Antibody variants against a DUF4397 domain-containing protein

The target is a bacterial DUF4397 domain-containing protein.

Target sequence: MPTSLPIDSQGNAIPALRPRPDHAFEVTIDSTSTRTATAFAADTQVISLYATADAKIALGDSTVTATTGDHFIPAGQYLYFAIGNKMRTRASHLAVIATSDGGTLHISELD

Starting antibody Fv: VH: EVQLQQSGAELVKPGASVKLSCTASGFKYPPTLAHWVKQRPEQGLEWIGRIFTETGNTKYDPKFQGKATITADTSSNAAYLQLSSLTSEDTAVYFCARIEGIDDYWGQGTLVTVSS VL: DIVLTQSPASLAVSLGQRATISCRASESVTLSNTILMHWYQQKPGQPPKLLIYRNDQLQSGIPTRFSGSGSRTDFTLTINPVEADDVATYYCQQSKGLTWAFGGGTKLEIK

Folding the sequences together gives this model.
């Protein structure tokens, strides 16, 4: 399903992302790498993240593992990341590992 | 080859202190999490505490607060366990465990013997 | 603090039979739908060896005759069939909050 953006009074798309219904996930932030259980929907190109604890993340396929060399994200901030599309290398899964404390990584697919 | 090298056996007197080390080598990225575990002769495993080496963030089992101090040195890729005011109850093997990705790695253990 | 109670303290099982080891947690070891309960094997003079992580995930290189199950506060390690190489002490371990606790251990012997 292609992204359908709202339209302003001149018929132009408003560049805003919305959380996709039924596409919210939680991944445990743990001392060992954890991963999203299922692939992101095929037409999702952007996700939002909110971590309750500092963490490191990696995007990849169904075998992705986060390590201490991967991307840092801070607790308490909404972050927005492209995961790619059919024209570019696309991630289907996200892995996360703790850097200080355990917590939860909240993920929403956007469209 | 991934390896954890723990420091050698210690024979110490009651009331003294000892500092044990655990050095990681062969990792693509140095592990930043280290746990310390105590095992008395013929007894079970007791978690002491852990450190995130990059930040120095530590947590301890309450039984070891005031007894154990965990530190780290990122330049040497080492974690340390210092035990103070030693008594016969501290005679044990001390293991270092490091976490990276989905794997855990354990050192060979260091025997500390407290003897008058 | 989460207390883990293992039973039995020792167990004698004939070769080829099933061994069952129980671990009860004083409170839930689940965070964000991830069960943070693990099983270790330890032979004399050796460090602990991870067998099962996150309740039921077999660690790489561990034979499929080892399995874990359970939920909430009640967990089980099953060895079926028991082989001579399985003579060891087994520990449950929880990692919730990035702190560890171990069960008291179960010594497995062949009768």
């Amino acid at each position: 399903m292609p992204t359908s953006l709202p339209i302003d009074s001149q018929g132009n798309a408003i560049p805003a992302l919305r959380p996709r219904p039924d596409h919210a996930f939680e991944v445990t932030i743990d001392s060992t790498s954890t991963r999203t259980a299922t692939a992101f929907a095929a037409d999702t190109q952007v996700i939002s993240l909110y971590a309750t604890a500092d963490a490191k993340i990696a995007l990849g396929d169904s075998t992705v593992t986060a390590t201490t060399g991967d991307h840092f994200i801070p607790a308490g901030q909404y972050l927005y990341f492209a995961i790619g599309n059919k024209m570019r290398t696309r991630a289907s899964h996200l892995a996360v590992i703790a850097t200080s404390d355990g917590g939860t990584l909240h993920i929403s697919e956007l469209d | 080859e991934v390896q954890l090298q723990q420091s050698g056996a210690e024979l110490v007197k009651p009331g003294a202190s000892v500092k044990l080390s655990c050095t990681a080598s062969g990792f693509k990225y140095p592990p930043t999490l280290a746990h310390w575990v105590k095992q008395r002769p013929e007894q079970g495993l007791e978690w002491i505490g852990r450190i995130f080496t990059e930040t120095g963030n530590t947590k301890y089992d309450p039984k070891f607060q005031g007894k154990a101090t965990i530190t780290a040195d990122t330049s040497s890729n080492a974690a340390y366990l210092q035990l103070s005011s030693l008594t016969s109850e501290d005679t044990a093997v001390y293991f270092c465990a490091r976490i990276e990705g989905i794997d855990d790695y354990w050192g060979q253990g260091t025997l500390v013997t407290v003897s008058s | 603090d989460i207390v883990l109670t293992q039973s039995p303290a020792s167990l004698a099982v004939s070769l080829g039979q099933r061994a069952t080891i129980s671990c009860r947690a004083s409170e839930s070891v689940t965070l964000s739908n991830t069960i943070l309960m693990h099983w270790y094997q330890q032979k004399p003079g050796q460090p602990p060896k991870l067998l099962i992580y996150r309740n039921d995930q077999l660690q790489s290189g561990i034979p499929t005759r080892f399995s874990g199950s359970g939920s909430r506060t009640d967990f089980t390690l099953t060895i079926n069939p028991v082989e001579a190489d399985d003579v060891a002490t087994y520990y449950c371990q929880q990692s919730k909050g990035l702190t560890w606790a171990f069960g008291g251990g179960t010594k497995l012997e062949i009768k």

All structures and binding effects here are computed predictions, not laboratory measurements. Numbering is sequential along each chain, with H: and L: marking the antibody's heavy and light chains and no prefix for the target.

1. H:Phe52Asn with L:Ser95Pro gives a much poorer predicted binder than the starting design, which remains the parent. In CDR-H2, H:Phe52 lies against the target's Ala98, Thr99 and Ser100, while L:Ser95 in CDR-L3 only grazes Asp30. The variant cannot be placed reliably on the target. Losing the aromatic surface could be responsible, as could a proline constraining CDR-L3.

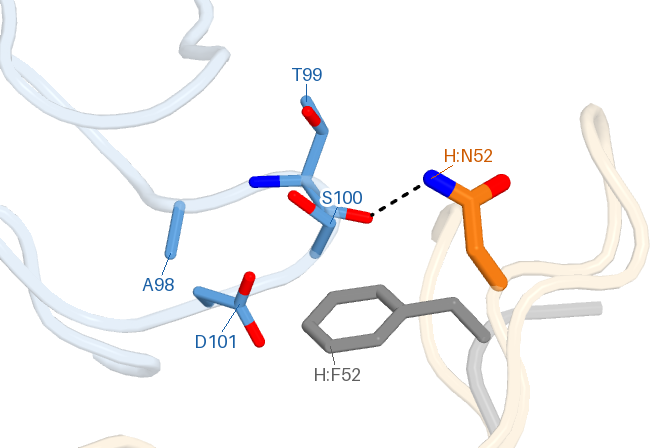
H:Phe52Asn beside Ala98, Thr99, Ser100 and Asp101, with the old side chain in gray, the new one in orange and the target in blue. Here and below, any dashes link polar atoms that lie close in one sampled model; the text goes by what most predictions agree on, which may be fewer bonds.

2. With H:Gly101Gln, H:Ile102Gln and L:Leu98Ser, predicted binding is about the same, and the parent stays. In CDR-H3, H:Gln101 trades a backbone hydrogen bond with Ser33 for a hydrogen bond to Thr65 and contact with Thr67. H:Gln102 bonds to the Ser33 backbone instead. However, the small L:Ser98 gives up leucine's close fit against Asp30, Ser31, Asp101 and Gly102, and H:Glu100 loosens its hold on Thr67 and Thr68. Gains and losses may cancel.

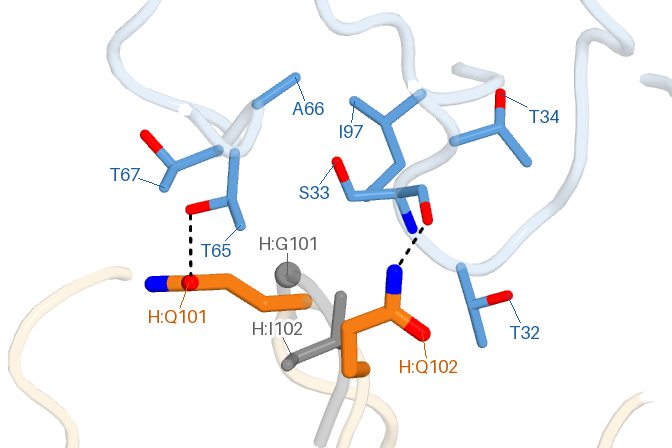
H:Gly101Gln and H:Ile102Gln near Ser33, Thr65 and Thr67.

3. The pair H:Thr55Asp and H:Gly101Ala makes a better predicted binder and becomes the parent. H:Thr55 in CDR-H2 hardly reaches Thr99, whereas aspartate, a good acceptor for hydroxyl groups, hydrogen-bonds to Ser100. Nearby H:Asn57 also gains bonds to Ser100, although L:Leu36 loses touch with Asp30. H:Ala101 keeps the backbone bond to Ser33 and may steady the loop, being less flexible than glycine. Either replacement could account for the gain.

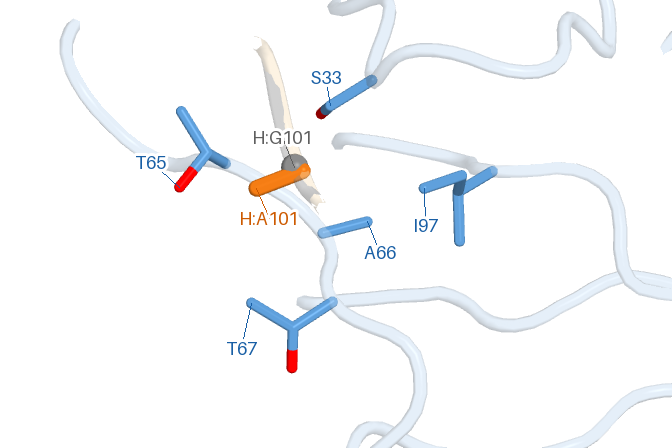
H:Gly101Ala with Ser33, Thr65, Ala66, Thr67 and Ile97.

4. Combining H:Asp55Tyr, H:Ala101Leu and L:Leu98Arg yields a far poorer predicted binder, so none is kept. The model finds no dependable arrangement of the complex. Each replacement adds bulk: tyrosine displaces the carboxylate that bonds to Ser100, leucine enlarges the residue beside Ser33, and arginine brings charge to a site that leucine fills closely. Crowding is plausible, but its source is unclear.

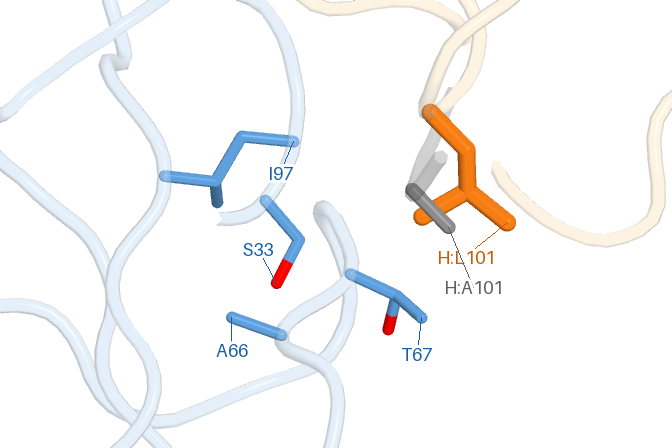
H:Ala101Leu beside Ser33, Ala66, Thr67 and Ile97.

5. H:Phe52Trp, L:Ser32Thr and L:Leu98Phe leave predicted binding essentially level, and the parent stands. H:Trp52 covers the same stretch as phenylalanine and adds a hydrogen bond to the Ser100 backbone. In CDR-L1, L:Thr32 preserves the bond to Thr104, while its neighbor L:Asn33 gains bonds to Glu26 and Thr28. L:Phe98 extends to Ala98 and Ser100. Losing the H:Arg50 salt bridge with Asp101 and the H:Asp55 bond to Ser100 may offset these additions.

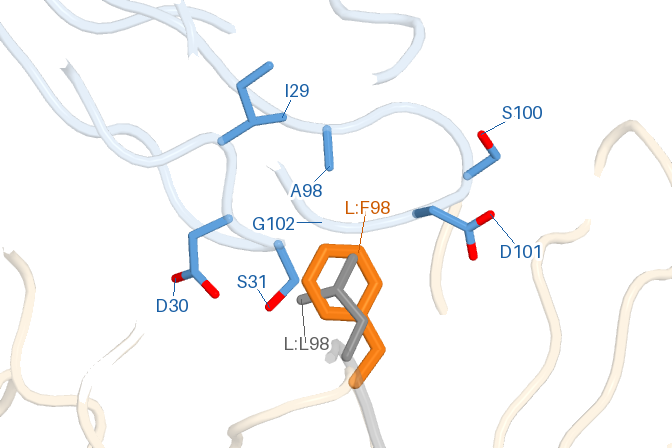
L:Leu98Phe among Asp30, Ser31, Ala98, Ser100, Asp101 and Gly102.

6. The variant carrying H:Lys59Asp and L:Arg54Tyr is a much poorer predicted binder and is dropped. In the parent, H:Lys59 forms a salt bridge with Asp101. L:Arg54 in CDR-L2 forms another with Asp30 and hydrogen-bonds to Thr32 and Ser33. The variant's position on the target is uncertain, plausibly because it removes positive partners for both aspartates and sets a negative charge near Asp101.

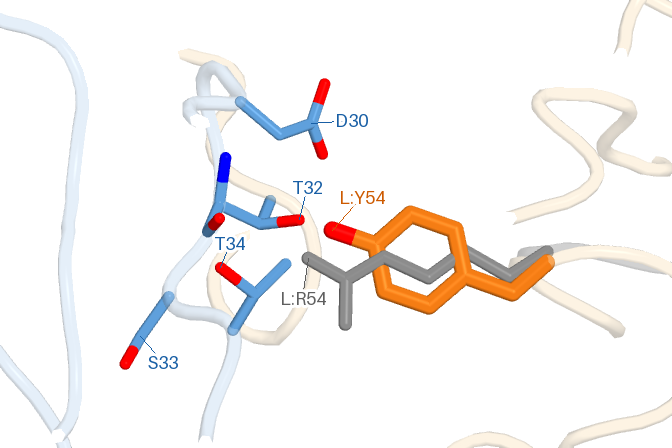
L:Arg54Tyr near Asp30, Thr32, Ser33 and Thr34, with the variant laid onto the parent's pose.

7. H:Ala101Gly, L:Arg54Lys and L:Leu98Arg together give a poorer predicted binder, leaving the parent in place. H:Gly101 retains the Ser33 bond, and L:Lys54 preserves the Asp30 salt bridge and the neighboring hydrogen bonds. L:Arg98 gives up contact with Asp30 and Ser31 and pairs with Asp101, which loses H:Lys59. The new salt bridge may therefore just displace an existing one. H:Phe52 also slips off Ala98, and H:Asn57 loses its bond to the Ser100 backbone.

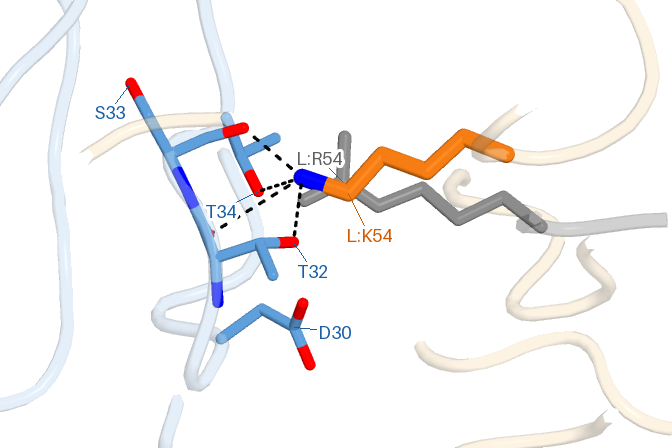
L:Arg54Lys beside Asp30, Thr32, Ser33 and Thr34.

8. Introducing L:Ser32Phe and L:Leu98Val produces a far poorer predicted binder, and both are discarded. No reliable binding geometry emerges. L:Ser32 sits against Thr28 and hydrogen-bonds to Thr104, a role that the much larger phenylalanine has no hydroxyl to fill. Valine shortens the side chain at L:98, but the smaller serine is tolerated there in variant 2, which makes L:Phe32 the likelier cause.

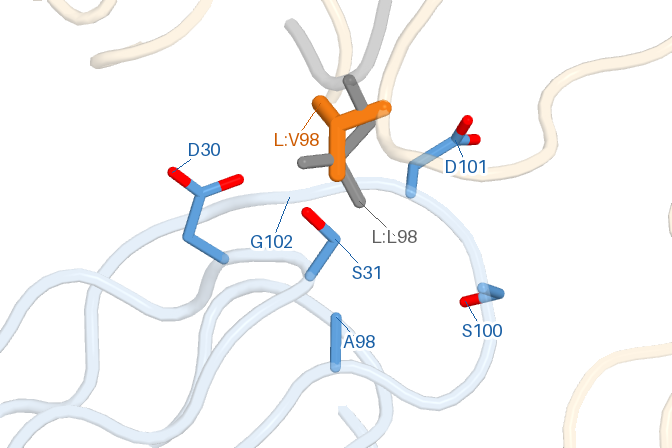
L:Leu98Val with Asp30, Ser31, Ala98, Ser100, Asp101 and Gly102.

9. H:Tyr29Gln, H:Ile99Lys and H:Ala101Asp make a better predicted binder, and all are carried forward. Yet each new side chain touches the target only lightly. H:Gln29 in CDR-H1 loses tyrosine's contact with Gly69, H:Lys99 loses isoleucine's fit against Ser31 and Thr32, and H:Asp101 gives up the Ser33 bond. H:Pro30 also loses its backbone bond to Thr68. Elsewhere, H:Ile102 meets Thr32 and L:Ser32 gains bonds to Glu26 and Thr28. These contacts do not clearly explain the improvement.

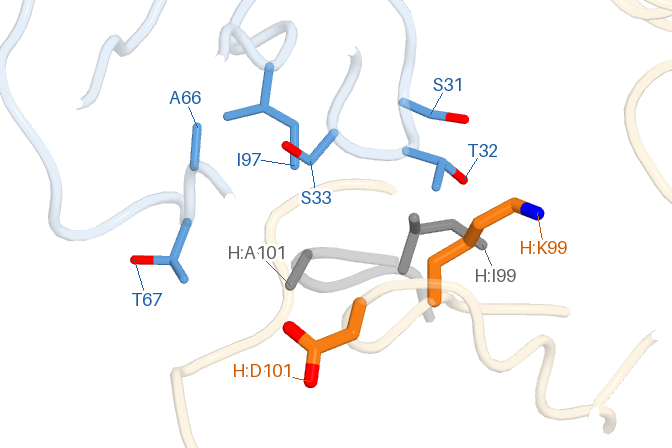
H:Ala101Asp and H:Ile99Lys near Ser31, Thr32, Ser33 and Thr67.

10. A much poorer predicted binder results from H:Arg50Tyr, H:Phe52Tyr and H:Asn57Asp, so the parent is retained. Both tyrosines hydrogen-bond to the target backbone, but H:Tyr50 cannot replace arginine's salt bridge with Asp101, and H:Tyr52 rests only on Thr99 rather than spanning Ala98 to Asp101. H:Asp57 loses the bonds to Ser100. Removing a positive charge and adding a negative one probably suits this acidic loop badly.

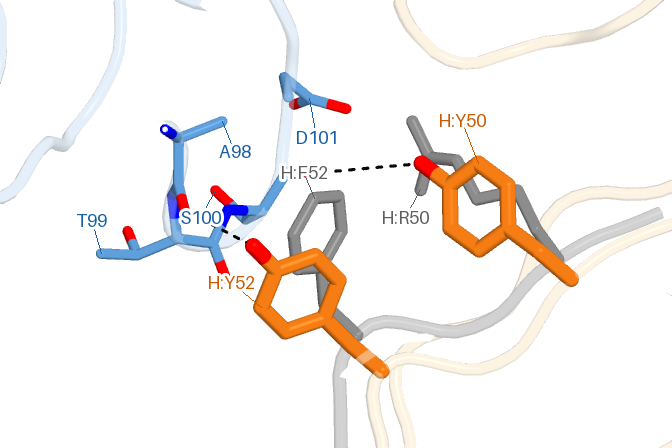
H:Phe52Tyr and H:Arg50Tyr beside Ala98, Thr99, Ser100 and Asp101.

11. H:Leu33His plus L:Arg54Asp is a far poorer predicted binder and goes no further. The model cannot settle on how it sits. H:Leu33 only brushes Ser31 in this parent, whereas L:Arg54 pairs with Asp30 and bonds along Thr32 to Thr34. Aspartate cannot donate those hydrogen bonds and should repel Asp30, making it the stronger suspect, though histidine may contribute.

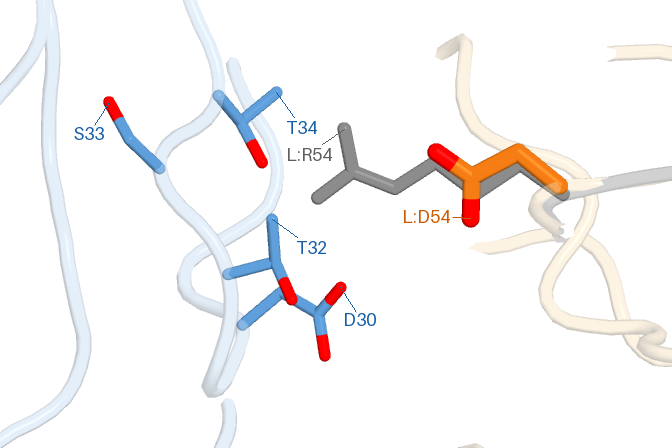
L:Arg54Asp near Asp30, Thr32, Ser33 and Thr34, with the variant superimposed on the parent's pose.

12. With H:Pro30Ser, H:Phe52Tyr and H:Asp55Thr, the design is a poorer predicted binder, and the parent holds. H:Ser30 grazes Thr68 just as proline does. H:Tyr52 keeps most of phenylalanine's footprint but loses Asp101. H:Thr55 makes no lasting contact, and H:Asn57 loses its bond to the Ser100 backbone, although H:Arg50 gains one. The pattern echoes variant 3 in reverse, suggesting that H:Asp55 helps organize the contacts around Ser100.

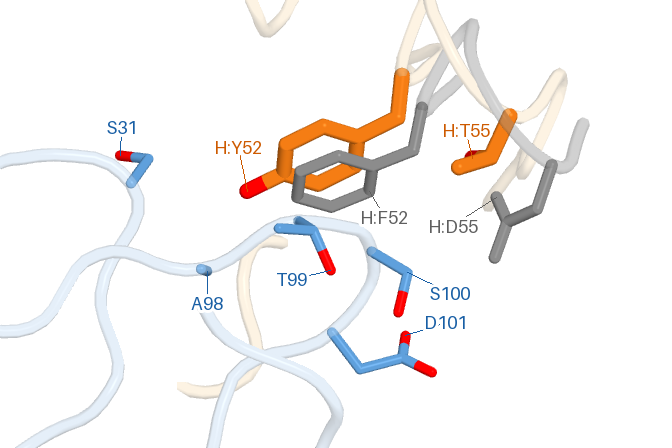
H:Phe52Tyr and H:Asp55Thr with Ser31, Ala98, Thr99, Ser100 and Asp101.

13. The combination of H:Lys99His, H:Asp101Ala and L:Gly97Asn is a better predicted binder and takes over as parent. Where lysine only skims Ser31 and Thr32, the histidine ring rests against both and hydrogen-bonds to Ser31, a natural match for small hydroxyl-bearing residues. H:Ala101 restores the Ser33 backbone bond. H:Pro30 regains its bond to Thr68, and H:Gln29 reaches Thr67. L:Asn97, like glycine, scarcely meets Asp101, so the CDR-H3 replacements seem the likelier contributors.

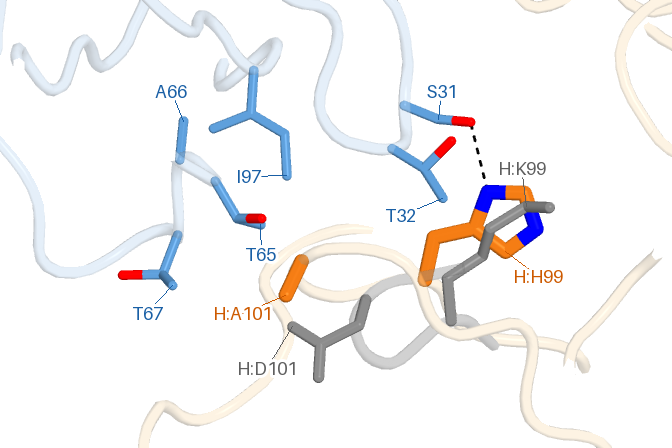
H:Asp101Ala and H:Lys99His near Ser31, Thr32, Thr65 and Thr67.

14. H:Asn57Pro, L:Ser32Tyr and L:Leu98Phe give a much poorer predicted binder and are set aside. The modelled placement is unreliable. Proline cannot reproduce asparagine's bond to the Ser100 backbone and may distort CDR-H2. Tyrosine puts a large ring at serine's site by Thr28 and Thr104, as phenylalanine does in variant 8. L:Phe98 is tolerated in variant 5, so it is less suspect.

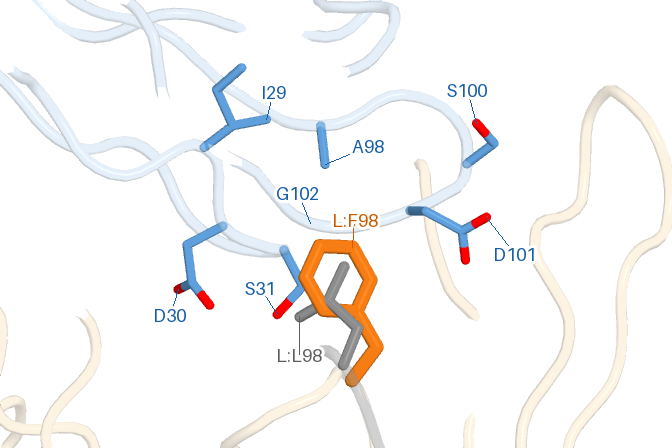
L:Leu98Phe beside Asp30, Ser31, Ala98, Ser100, Asp101 and Gly102.

15. The variant with H:Asp55Met, H:Ala101Lys and L:Leu31Ile is a far poorer predicted binder, and the parent is unchanged. H:Met55 loses the hold on Ser100. H:Lys101 gives up the Ser33 bond for glancing contacts, while H:His99 comes away from Ser31 and H:Pro30 loses its Thr68 bond. L:Ile31 still touches Thr28 but loses both the backbone bond to it and contact with Gly103. Weakening several sites at once probably explains the drop.

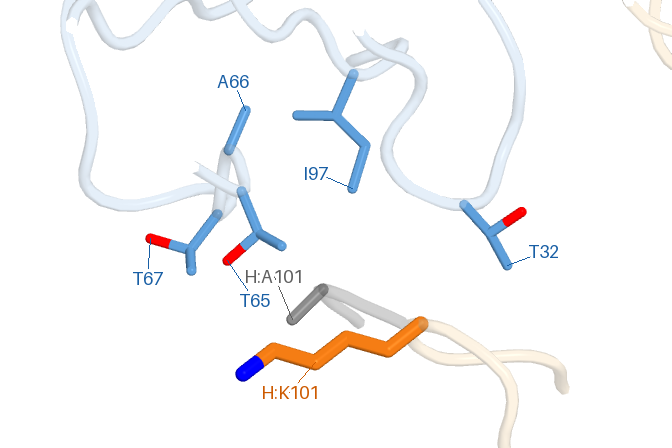
H:Ala101Lys with Thr32, Thr65, Ala66, Thr67 and Ile97.

The best design overall is variant 13, a far better predicted binder than the start, with a confidently modelled interface. It carries H:Tyr29Gln, H:Thr55Asp, H:Ile99His, H:Gly101Ala and L:Gly97Asn.

Final sequence: VH: EVQLQQSGAELVKPGASVKLSCTASGFKQPPTLAHWVKQRPEQGLEWIGRIFTEDGNTKYDPKFQGKATITADTSSNAAYLQLSSLTSEDTAVYFCARHEAIDDYWGQGTLVTVSS VL: DIVLTQSPASLAVSLGQRATISCRASESVTLSNTILMHWYQQKPGQPPKLLIYRNDQLQSGIPTRFSGSGSRTDFTLTINPVEADDVATYYCQQSKNLTWAFGGGTKLEIK

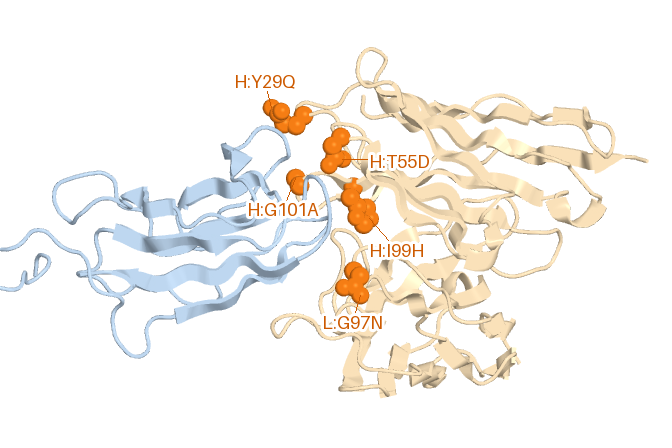
The whole final complex, with the target in pale blue, the antibody in pale orange and side chains that differ from the start as orange spheres.

Because the replacements come in groups, preferences at single positions are inferences. The predictions favor positive partners for the target's aspartates: L:Arg54 for Asp30, and H:Arg50 and H:Lys59 for Asp101. Along Ala98 to Ser100, they favor an aromatic H:Phe52, with tryptophan tolerated, and short hydrogen-bonding side chains at H:Asp55 and H:Asn57.

Around Ser31 to Ser33, the favored pairing is H:His99 with a compact H:Ala101, although H:101 also accommodates glutamine and aspartate. H:Glu100 and the H:Pro30 backbone hold Thr68. In the light chain, the predictions favor L:Leu31 against Thr28, a small hydroxyl side chain at L:32 for Thr104, and leucine at the more forgiving L:98.

The changes to avoid, judging by the poorer predicted binders, are removing or reversing those positive charges, placing aromatic rings at L:32, and giving up H:Asp55. Proline at H:57 or L:95, asparagine or tyrosine at H:52, leucine or lysine at H:101, and arginine at L:98 also appear only in poorer variants.